Biochemist: This nanobody covers a mostly helical surface, edged by loops, on a DUF4142 domain-containing protein from Algoriphagus.

Target sequence: MKPSNQIQSISSVRSSMIKRSGAILLSTFCLLGMTSCNKDDNEPIITTISQQDRNFAISSSQFINAQLAFSQLAKEKGSDALIVEYGEMIFVENTATKAELTGILDTNKVEMSNVITTEMQAKYDELALLQGTAFDKAYIDYQVTELNNSISMFENQVSNGQNFTIKGFADKTLSAVKSNRNRALIIKTKVDIKNI

Starting nanobody, numbered sequentially: EVQLVESGGGLVQAGGSLRLSCAASGFTVSSAIMYWYRQAPGKEREWVAAINRSDKTNYADSVKGRFTISRDNSKNTVYLQMNSLKPEDTAVYYCNVRVQVGGFLPESYWGQGTQVTVSS

A model of the two together, with the target as the first chain:
């Protein structure tokens, strides 16, 4: 079976416009509009807010707050350079992610959380007691688990969310979460070898 | 705002005991994670003890069994009971807190320290 279930809209749009300066106009139009120029018209831009959008706003902000809190611990307490460097990367990325989410939610008058869950707080308190390699292992183990657990939350918003901008945020953030989980898995392997 | 004031340091003979106090203001010690650190002359600051919001504790290997961290919520104060003191325990002892006040992340605050000198 060929991989023929792909959408070919991008190639057909470009080829149909090339015949007359249309490629320049088309690329300028798509670039300028950032609109649904390749849309097959079954997905209007929805700006209203659903209960799923509100649920996601709370749970995603709690997740981001935890990423910031735990990466700050890793920056300050990590003993392995890989842990410190990973924590710095996660902190910088999630600072930007929180700013983006805050702007989106403020524009839509949707509430976000300024705290972490009780369960996240208990884990934070456990890690805050640790030092050295015990900290490194506990942090990276928790990070892998937390990133894995968050994937379904972002996927659910992409599939079942309503607001176009919040769905776009979820899709972009899902990609970052998967990348950061893969990086965390590599570090976990190296940290686990050291502790054997 | 957030302030930590250490007291109870002094000169003590080896084998003796001291209790350090860290009086806190601007937050409730029961809602914070509290630490003791120390810095000997010419050395880097090192962690000594921690207590979390659930009263679970942890200690540096060099002080396990000799030092005890605790808190008194009615006095908003954290203690370090130091027993069987050794000359190697000579240092400035610092109280440190990790607490969320006014922001969205916990922040770290330091006291100014109290001198402990253990003579042989």
């Amino acid at each position: 079976m060929k991989p023929s279930n792909q959408i070919q809209s991008i190639s057909s749009v470009r080829s149909s416009m090339i015949k007359r300066s249309g490629a320049i106009l088309l690329s300028t139009f798509c670039l300028l509009g950032m609109t649904s120029c390749n849309k097959d018209d079954n997905e209007p831009i929805i700006t209203t807010i659903s209960q799923q959008d509100r649920n996601f706003a709370i749970s995603s902000s709690q997740f981001i707050n935890a990423q910031l809190a735990f990466s700050q611990l890793a920056k300050e307490k990590g003993s392995d350079a890989l842990i410190v460097e990973y924590g710095e990367m996660i902190f910088v990325e999630n600072t930007a992610t929180k700013a983006e989410l805050t702007g989106i939610l403020d524009t839509n008058k949707v509430e976000m959380s300024n705290v972490i869950t009780t369960e996240m707080q208990a884990k934070y308190d456990e890690l805050a007691l640790l030092q050295g390699t015990a900290f490194d292992k506990a942090y990276i183990d928790y990070q892998v688990t937390e990133l894995n657990n968050s994937i379904s939350m972002f996927e659910n918003q992409v599939s079942n969310g309503q607001n176009f901008t919040i769905k776009g945020f979820a899709d972009k953030t899902l990609s970052a979460v998967k990348s950061n989980r893969n990086r965390a898995l590599i570090i976990k392997t190296k940290v686990d070898i050291k502790n054997i | 705002e957030v302030q930590l004031v250490e007291s109870g340091g002094g000169l003590v003979q080896a084998g003796g005991s001291l209790r350090l106090s860290c009086a806190a203001s601007g937050f409730t010690v029961s809602s914070a994670i509290m630490y003791w650190y120390r810095q000997a002359p010419g050395k880097e600051r090192e962690w000594v003890a921690a207590i979390n919001r659930s009263d679970k504790t942890n200690y540096a290997d060099s002080v396990k069994g000799r030092f005890t961290i605790s808190r008194d919520n009615s006095k908003n104060t954290v203690y370090l009971q130091m027993n069987s003191l050794k000359p190697e325990d000579t240092a400035v002892y610092y109280c440190n807190v990790r607490v969320q006040v006014g922001g969205f992340l916990p922040e770290s605050y330091w006291g100014q320290g109290t001198q402990v000198t253990v003579s042989s």

Structural biologist: CDR1 and CDR2 lie along target residues Q121 to L129, while CDR3 reaches a hydrophobic patch formed by the target's L68, A69 and F91. Every structure and binding outcome here is computed, with no experimental measurement behind it.

Biochemist: With that design as the current lead, what do R53Y, R98K and L105T do?

Structural biologist: They bring a large predicted loss, with no reliable pose. In the lead, R53 and R98 form salt bridges with target D125 and E76, and L105 sits on the hydrophobic patch. Any of the mutations could be responsible.

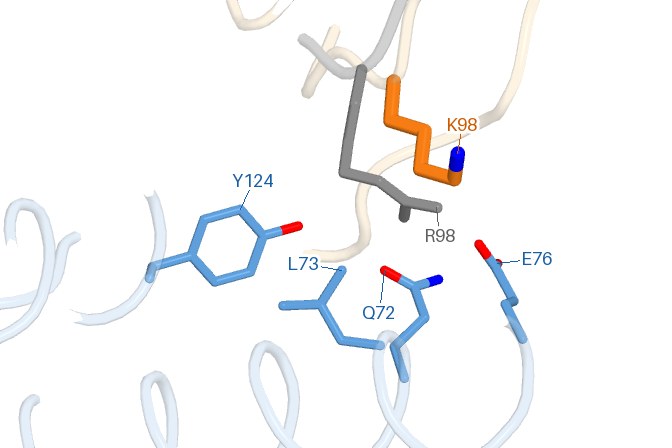
Binder R98K on the lead's pose near target E76 and Y124, with the old side chain gray, the new orange and target residues blue. Only one of the repeated predictions is pictured each time, with dashes for its possible hydrogen bonds; the description keeps to bonds found in a majority of the models.

Biochemist: And Y35K, K56V and L105T?

Structural biologist: Again the predicted loss is large and the pose uncertain. Binder Y35 in CDR1 gives up its hydrogen bond to the target's A128 backbone, and threonine's hydroxyl may suit the hydrophobic patch poorly.

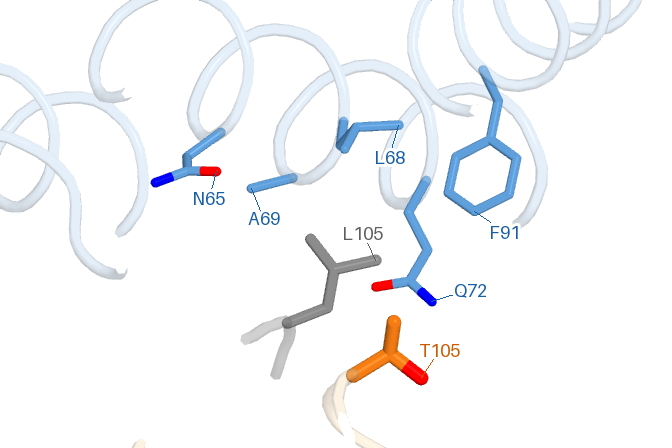
Binder L105T on the lead's pose, beside target L68, A69 and F91.

Biochemist: How about I33R, T57V and Q100N?

Structural biologist: A large predicted loss, without a dependable pose. T57 and Q100 only graze the target, but I33 rests against target Y124, D125 and A128, where a long arginine might not fit.

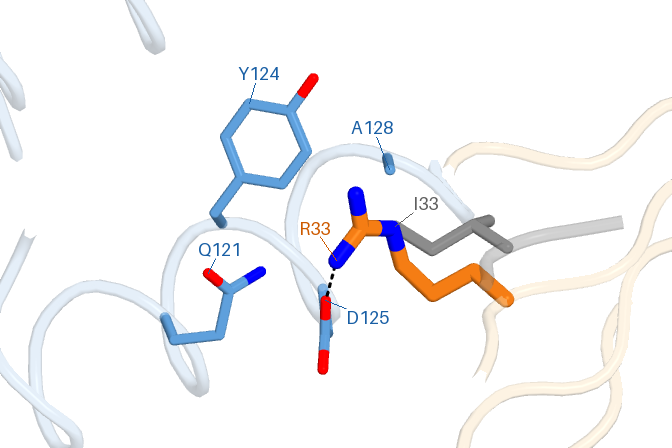
Binder I33R near target Y124, D125 and A128.

Biochemist: What about N58K in CDR2, with F104L and L105F in CDR3?

Structural biologist: That variant suffers a large predicted loss. K58 still touches target L129 but lacks asparagine's hydrogen bond to its backbone, and the smaller L104 loses target L68. F105 adds target Q72, apparently without compensating.

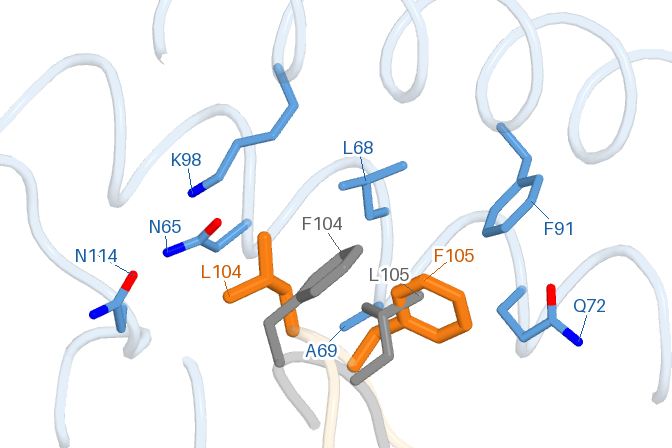
Binder F104L and L105F near target L68, Q72, F91 and K98.

Biochemist: N52T alone, in CDR2?

Structural biologist: It gives a clear predicted loss. Threonine lies against target D125 and L129 just as asparagine does, so the contacts don't explain it.

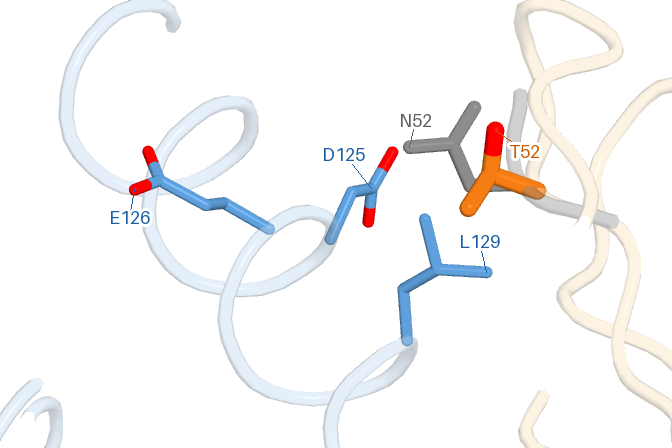
Binder N52T beside target D125 and L129.

Biochemist: And L105V by itself?

Structural biologist: Predicted binding is essentially unchanged, so leucine stays. Valine still reaches target L68, A69 and F91, suggesting that a smaller hydrophobic side chain is enough.

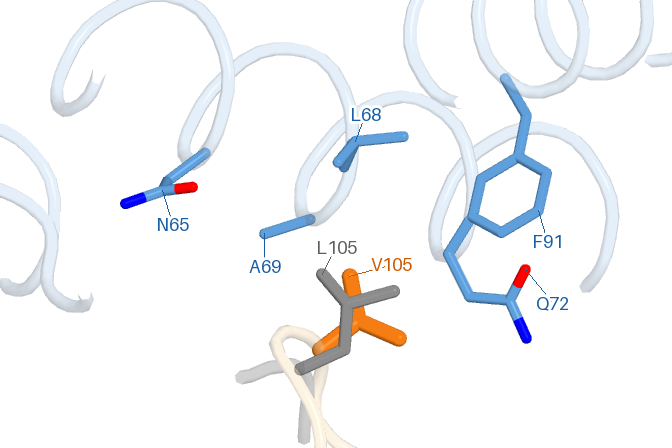
Binder L105V against target L68, A69 and F91.

Biochemist: What does I33H do?

Structural biologist: The prediction holds level, and isoleucine stays. Histidine keeps the same neighbors and hydrogen-bonds to target D125, while binder N52 loses its packing there. The two effects may cancel.

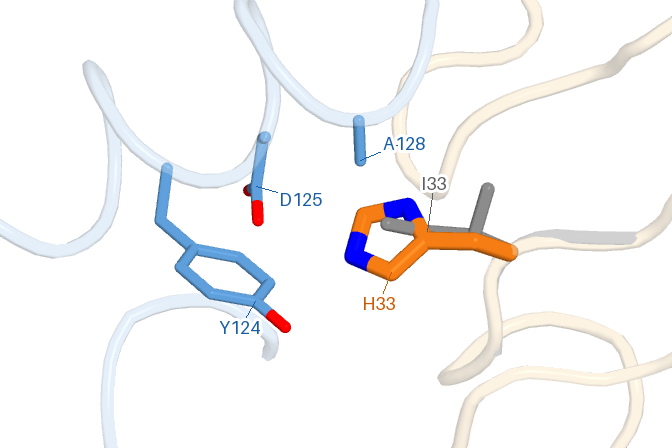
Binder I33H near target Y124, D125 and A128, with the old binder laid onto the new pose.

Biochemist: Next, K56T, N58L and R98G?

Structural biologist: The predicted loss is large, and no pose is convincing. Leucine's side chain cannot make N58's hydrogen bond to target L129, and glycine removes R98's reach to target L73, E76 and Y124. K56 is peripheral.

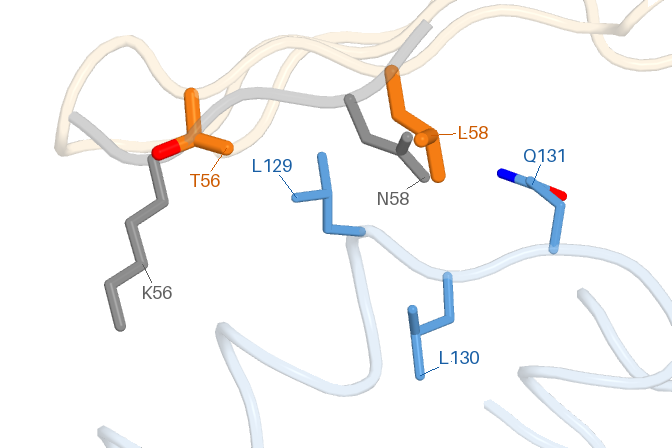
Binder N58L and K56T near target L129, L130 and Q131.

Biochemist: A50Y, R53N and F104D?

Structural biologist: Together they cause a large predicted loss and leave the pose unresolved. Tyrosine might crowd target L129, which A50 just brushes. Asparagine lacks the charge to pair with target D125, and aspartate replaces a ring lying on target L68.

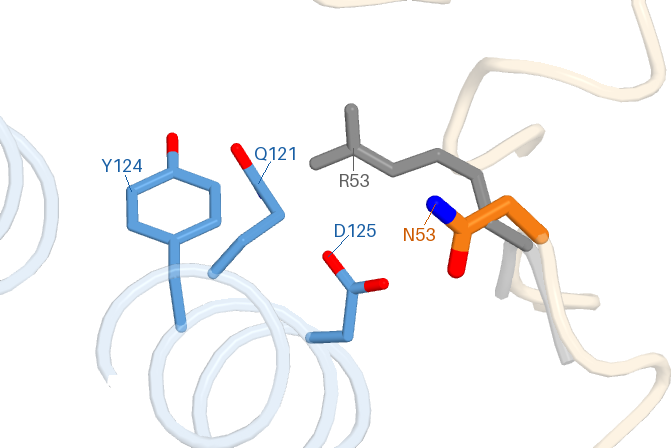
Binder R53N on the lead's pose, near target Q121 and D125.

Biochemist: What if A50Y comes with Y35E and R53K?

Structural biologist: Another large predicted loss, with no trustworthy pose. Lysine keeps a positive charge for target D125, but any benefit could be masked by the bulk at binder position 50 or the removal of Y35.

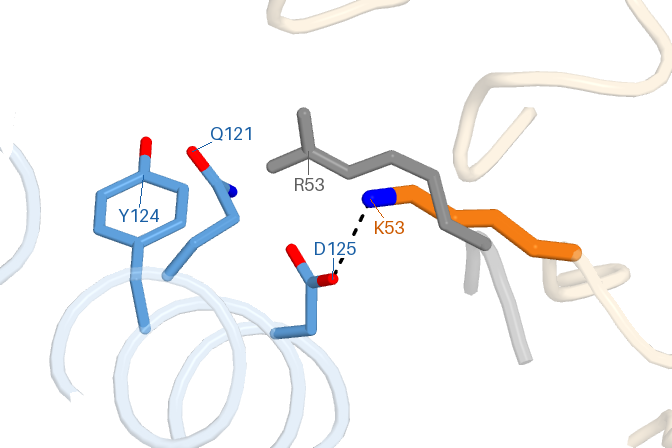
Binder R53K near target Q121, Y124 and D125.

Biochemist: How do N58D, F104L and L105F fare?

Structural biologist: They produce a large predicted loss and no settled pose. Aspartate lacks the amide donor that N58 can offer the target's L129 backbone. However, this CDR3 pair also accompanies N58K, so it could be the shared problem.

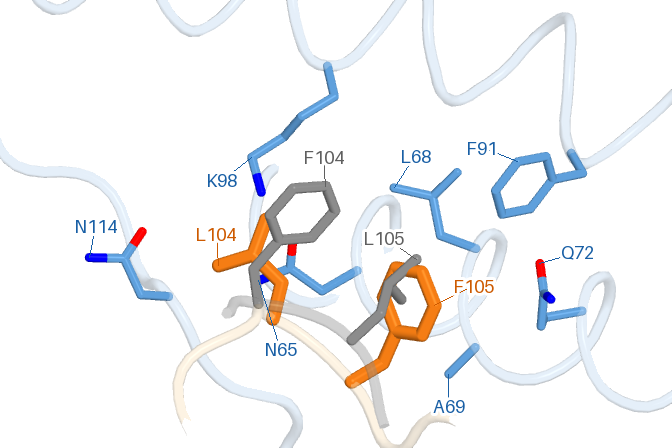
Binder F104L and L105F beside target L68, A69 and F91.

Biochemist: And S54A, R98L and S108K?

Structural biologist: A clear predicted gain, and all three carry into the current lead. L98 gives up the salt bridge with target E76 and only skims target L73 and Y124, while K108 now comes near E76. A54 makes no lasting contact, but binder A50 and R53 gain packing on target L129 and D125. So R98's bridge is dispensable in this combination, though no single mutation can take the credit.

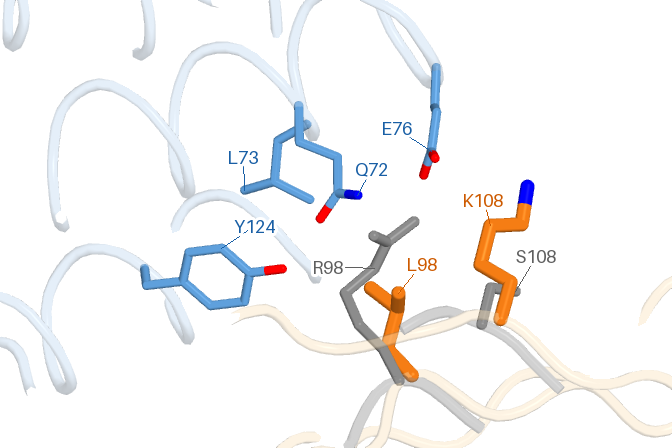
Binder R98L and S108K near target L73, E76 and Y124.

Biochemist: On that lead, what about N58L, F104D and L105F?

Structural biologist: The variant shows a large predicted loss and cannot be placed reliably. N58's hydrogen bond goes, and a carboxylate probably cannot replace F104's packing against target N65, L68 and K98.

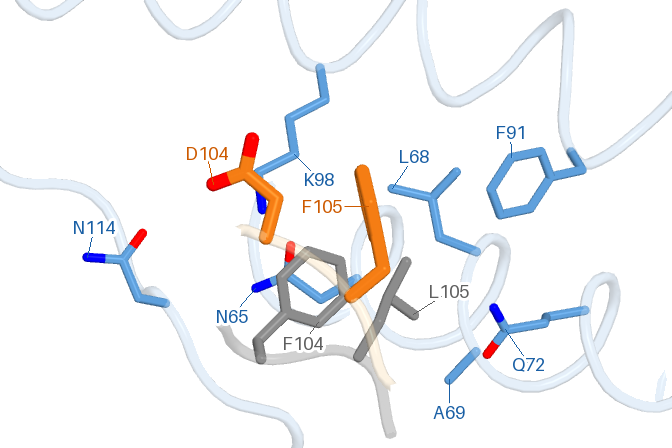
Binder F104D and L105F on the lead's pose, near target L68, F91 and K98.

Biochemist: Q100F alone, in CDR3?

Structural biologist: This is a clear predicted gain and becomes the current lead. Glutamine has no stable contact, whereas phenylalanine lies against target Y124, plausibly a favorable meeting of aromatic rings. Binder P106 leaves Y124, F104 trades target K98 for N114 and I116, and R53 gains a backbone hydrogen bond with target D125.

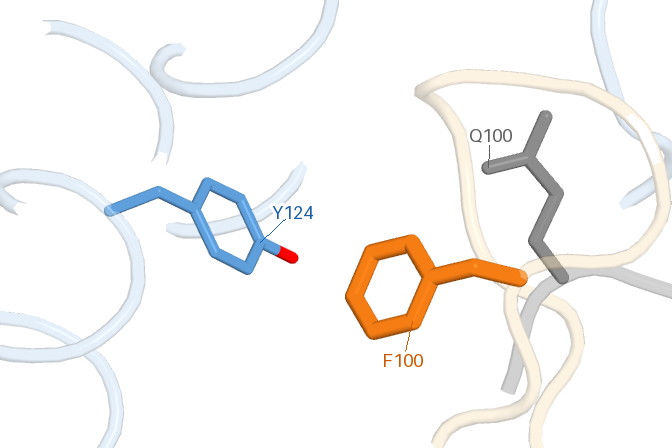
Binder Q100F beside target Y124, with the old binder laid onto the new pose.

Biochemist: Then A50L, F100S and E107Q?

Structural biologist: The result is a large predicted loss, with the pose in doubt. Serine removes the ring from target Y124, and leucine may be too big where A50 already meets target L129. E107 has no consistent contact to lose.

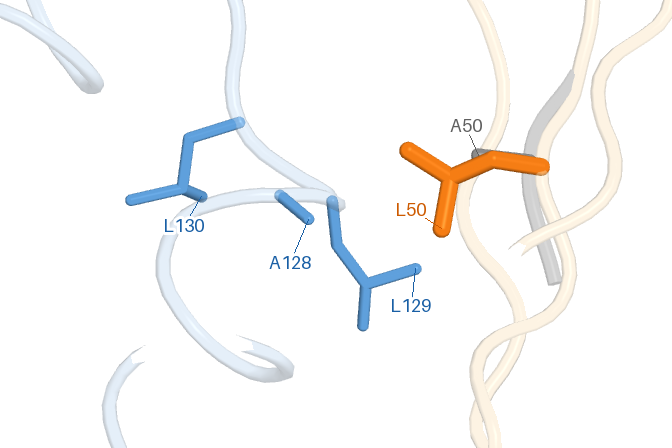
Binder A50L on the lead's pose, near target A128, L129 and L130.

Biochemist: What happens with A50W, N52H and L98S?

Structural biologist: There is a large predicted loss, and the binder shifts. W50 still meets target L129, but H52 loses asparagine's hydrogen bond to target D125, and S98 has no steady contact. Binder I33 and Y35 leave target A128 for L129. The bulkier CDR2 side chains may force this displacement.

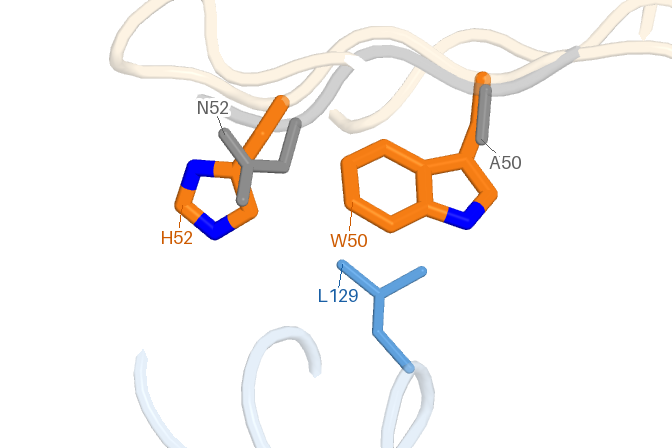
Binder N52H and A50W near target L129, with the old binder laid onto the new pose.

Biochemist: And L98P alone?

Structural biologist: It causes a large predicted loss. Leucine's light touch on target Y124 disappears, along with R53's backbone hydrogen bond to target D125 and F104's packing on target I116. Proline restricts the backbone and lacks an amide hydrogen, so it may distort the base of CDR3.

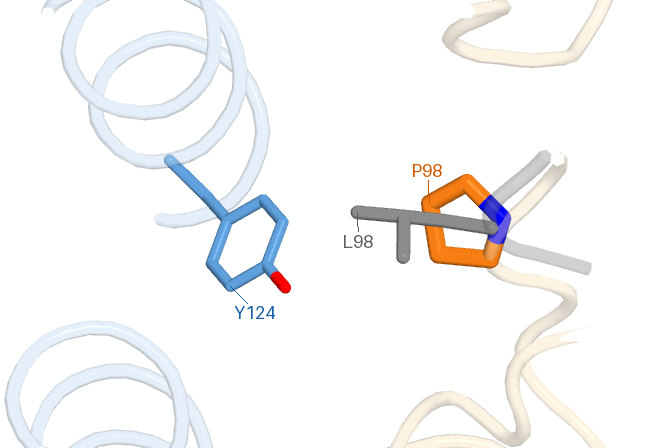
Binder L98P near target Y124.

Biochemist: Which design comes out best overall?

Structural biologist: The one carrying S54A, R98L, Q100F and S108K. It shows a large predicted gain over the start, with a confidently modelled interface in which K108 forms a salt bridge with target E76.

Final sequence: EVQLVESGGGLVQAGGSLRLSCAASGFTVSSAIMYWYRQAPGKEREWVAAINRADKTNYADSVKGRFTISRDNSKNTVYLQMNSLKPEDTAVYYCNVLVFVGGFLPEKYWGQGTQVTVSS

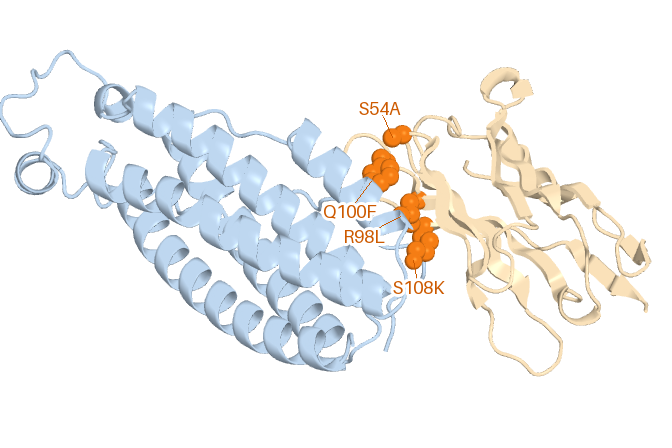
The final complex, with the target pale blue, the binder pale orange and the mutated side chains as orange spheres.

Biochemist: So what does this target want from a binder?

Structural biologist: The predictions favor an aromatic ring at binder position 100 against target Y124, and hydrophobic side chains around target L68: phenylalanine at 104, and leucine or valine at 105. Positive charges from R53 and K108 meet target D125 and E76. Binder Y35, N52 and N58 hydrogen-bond to the target backbone at A128, D125 and L129, framework W47 rests on target Q131, and position 33 accepts isoleucine or histidine.

The predictions disfavor threonine at binder position 52 and proline at 98. Bulk at 50, aspartate at 104, threonine at 105 and replacements for Y35, R53 or N58 also look worth avoiding, though those appear only alongside other mutations.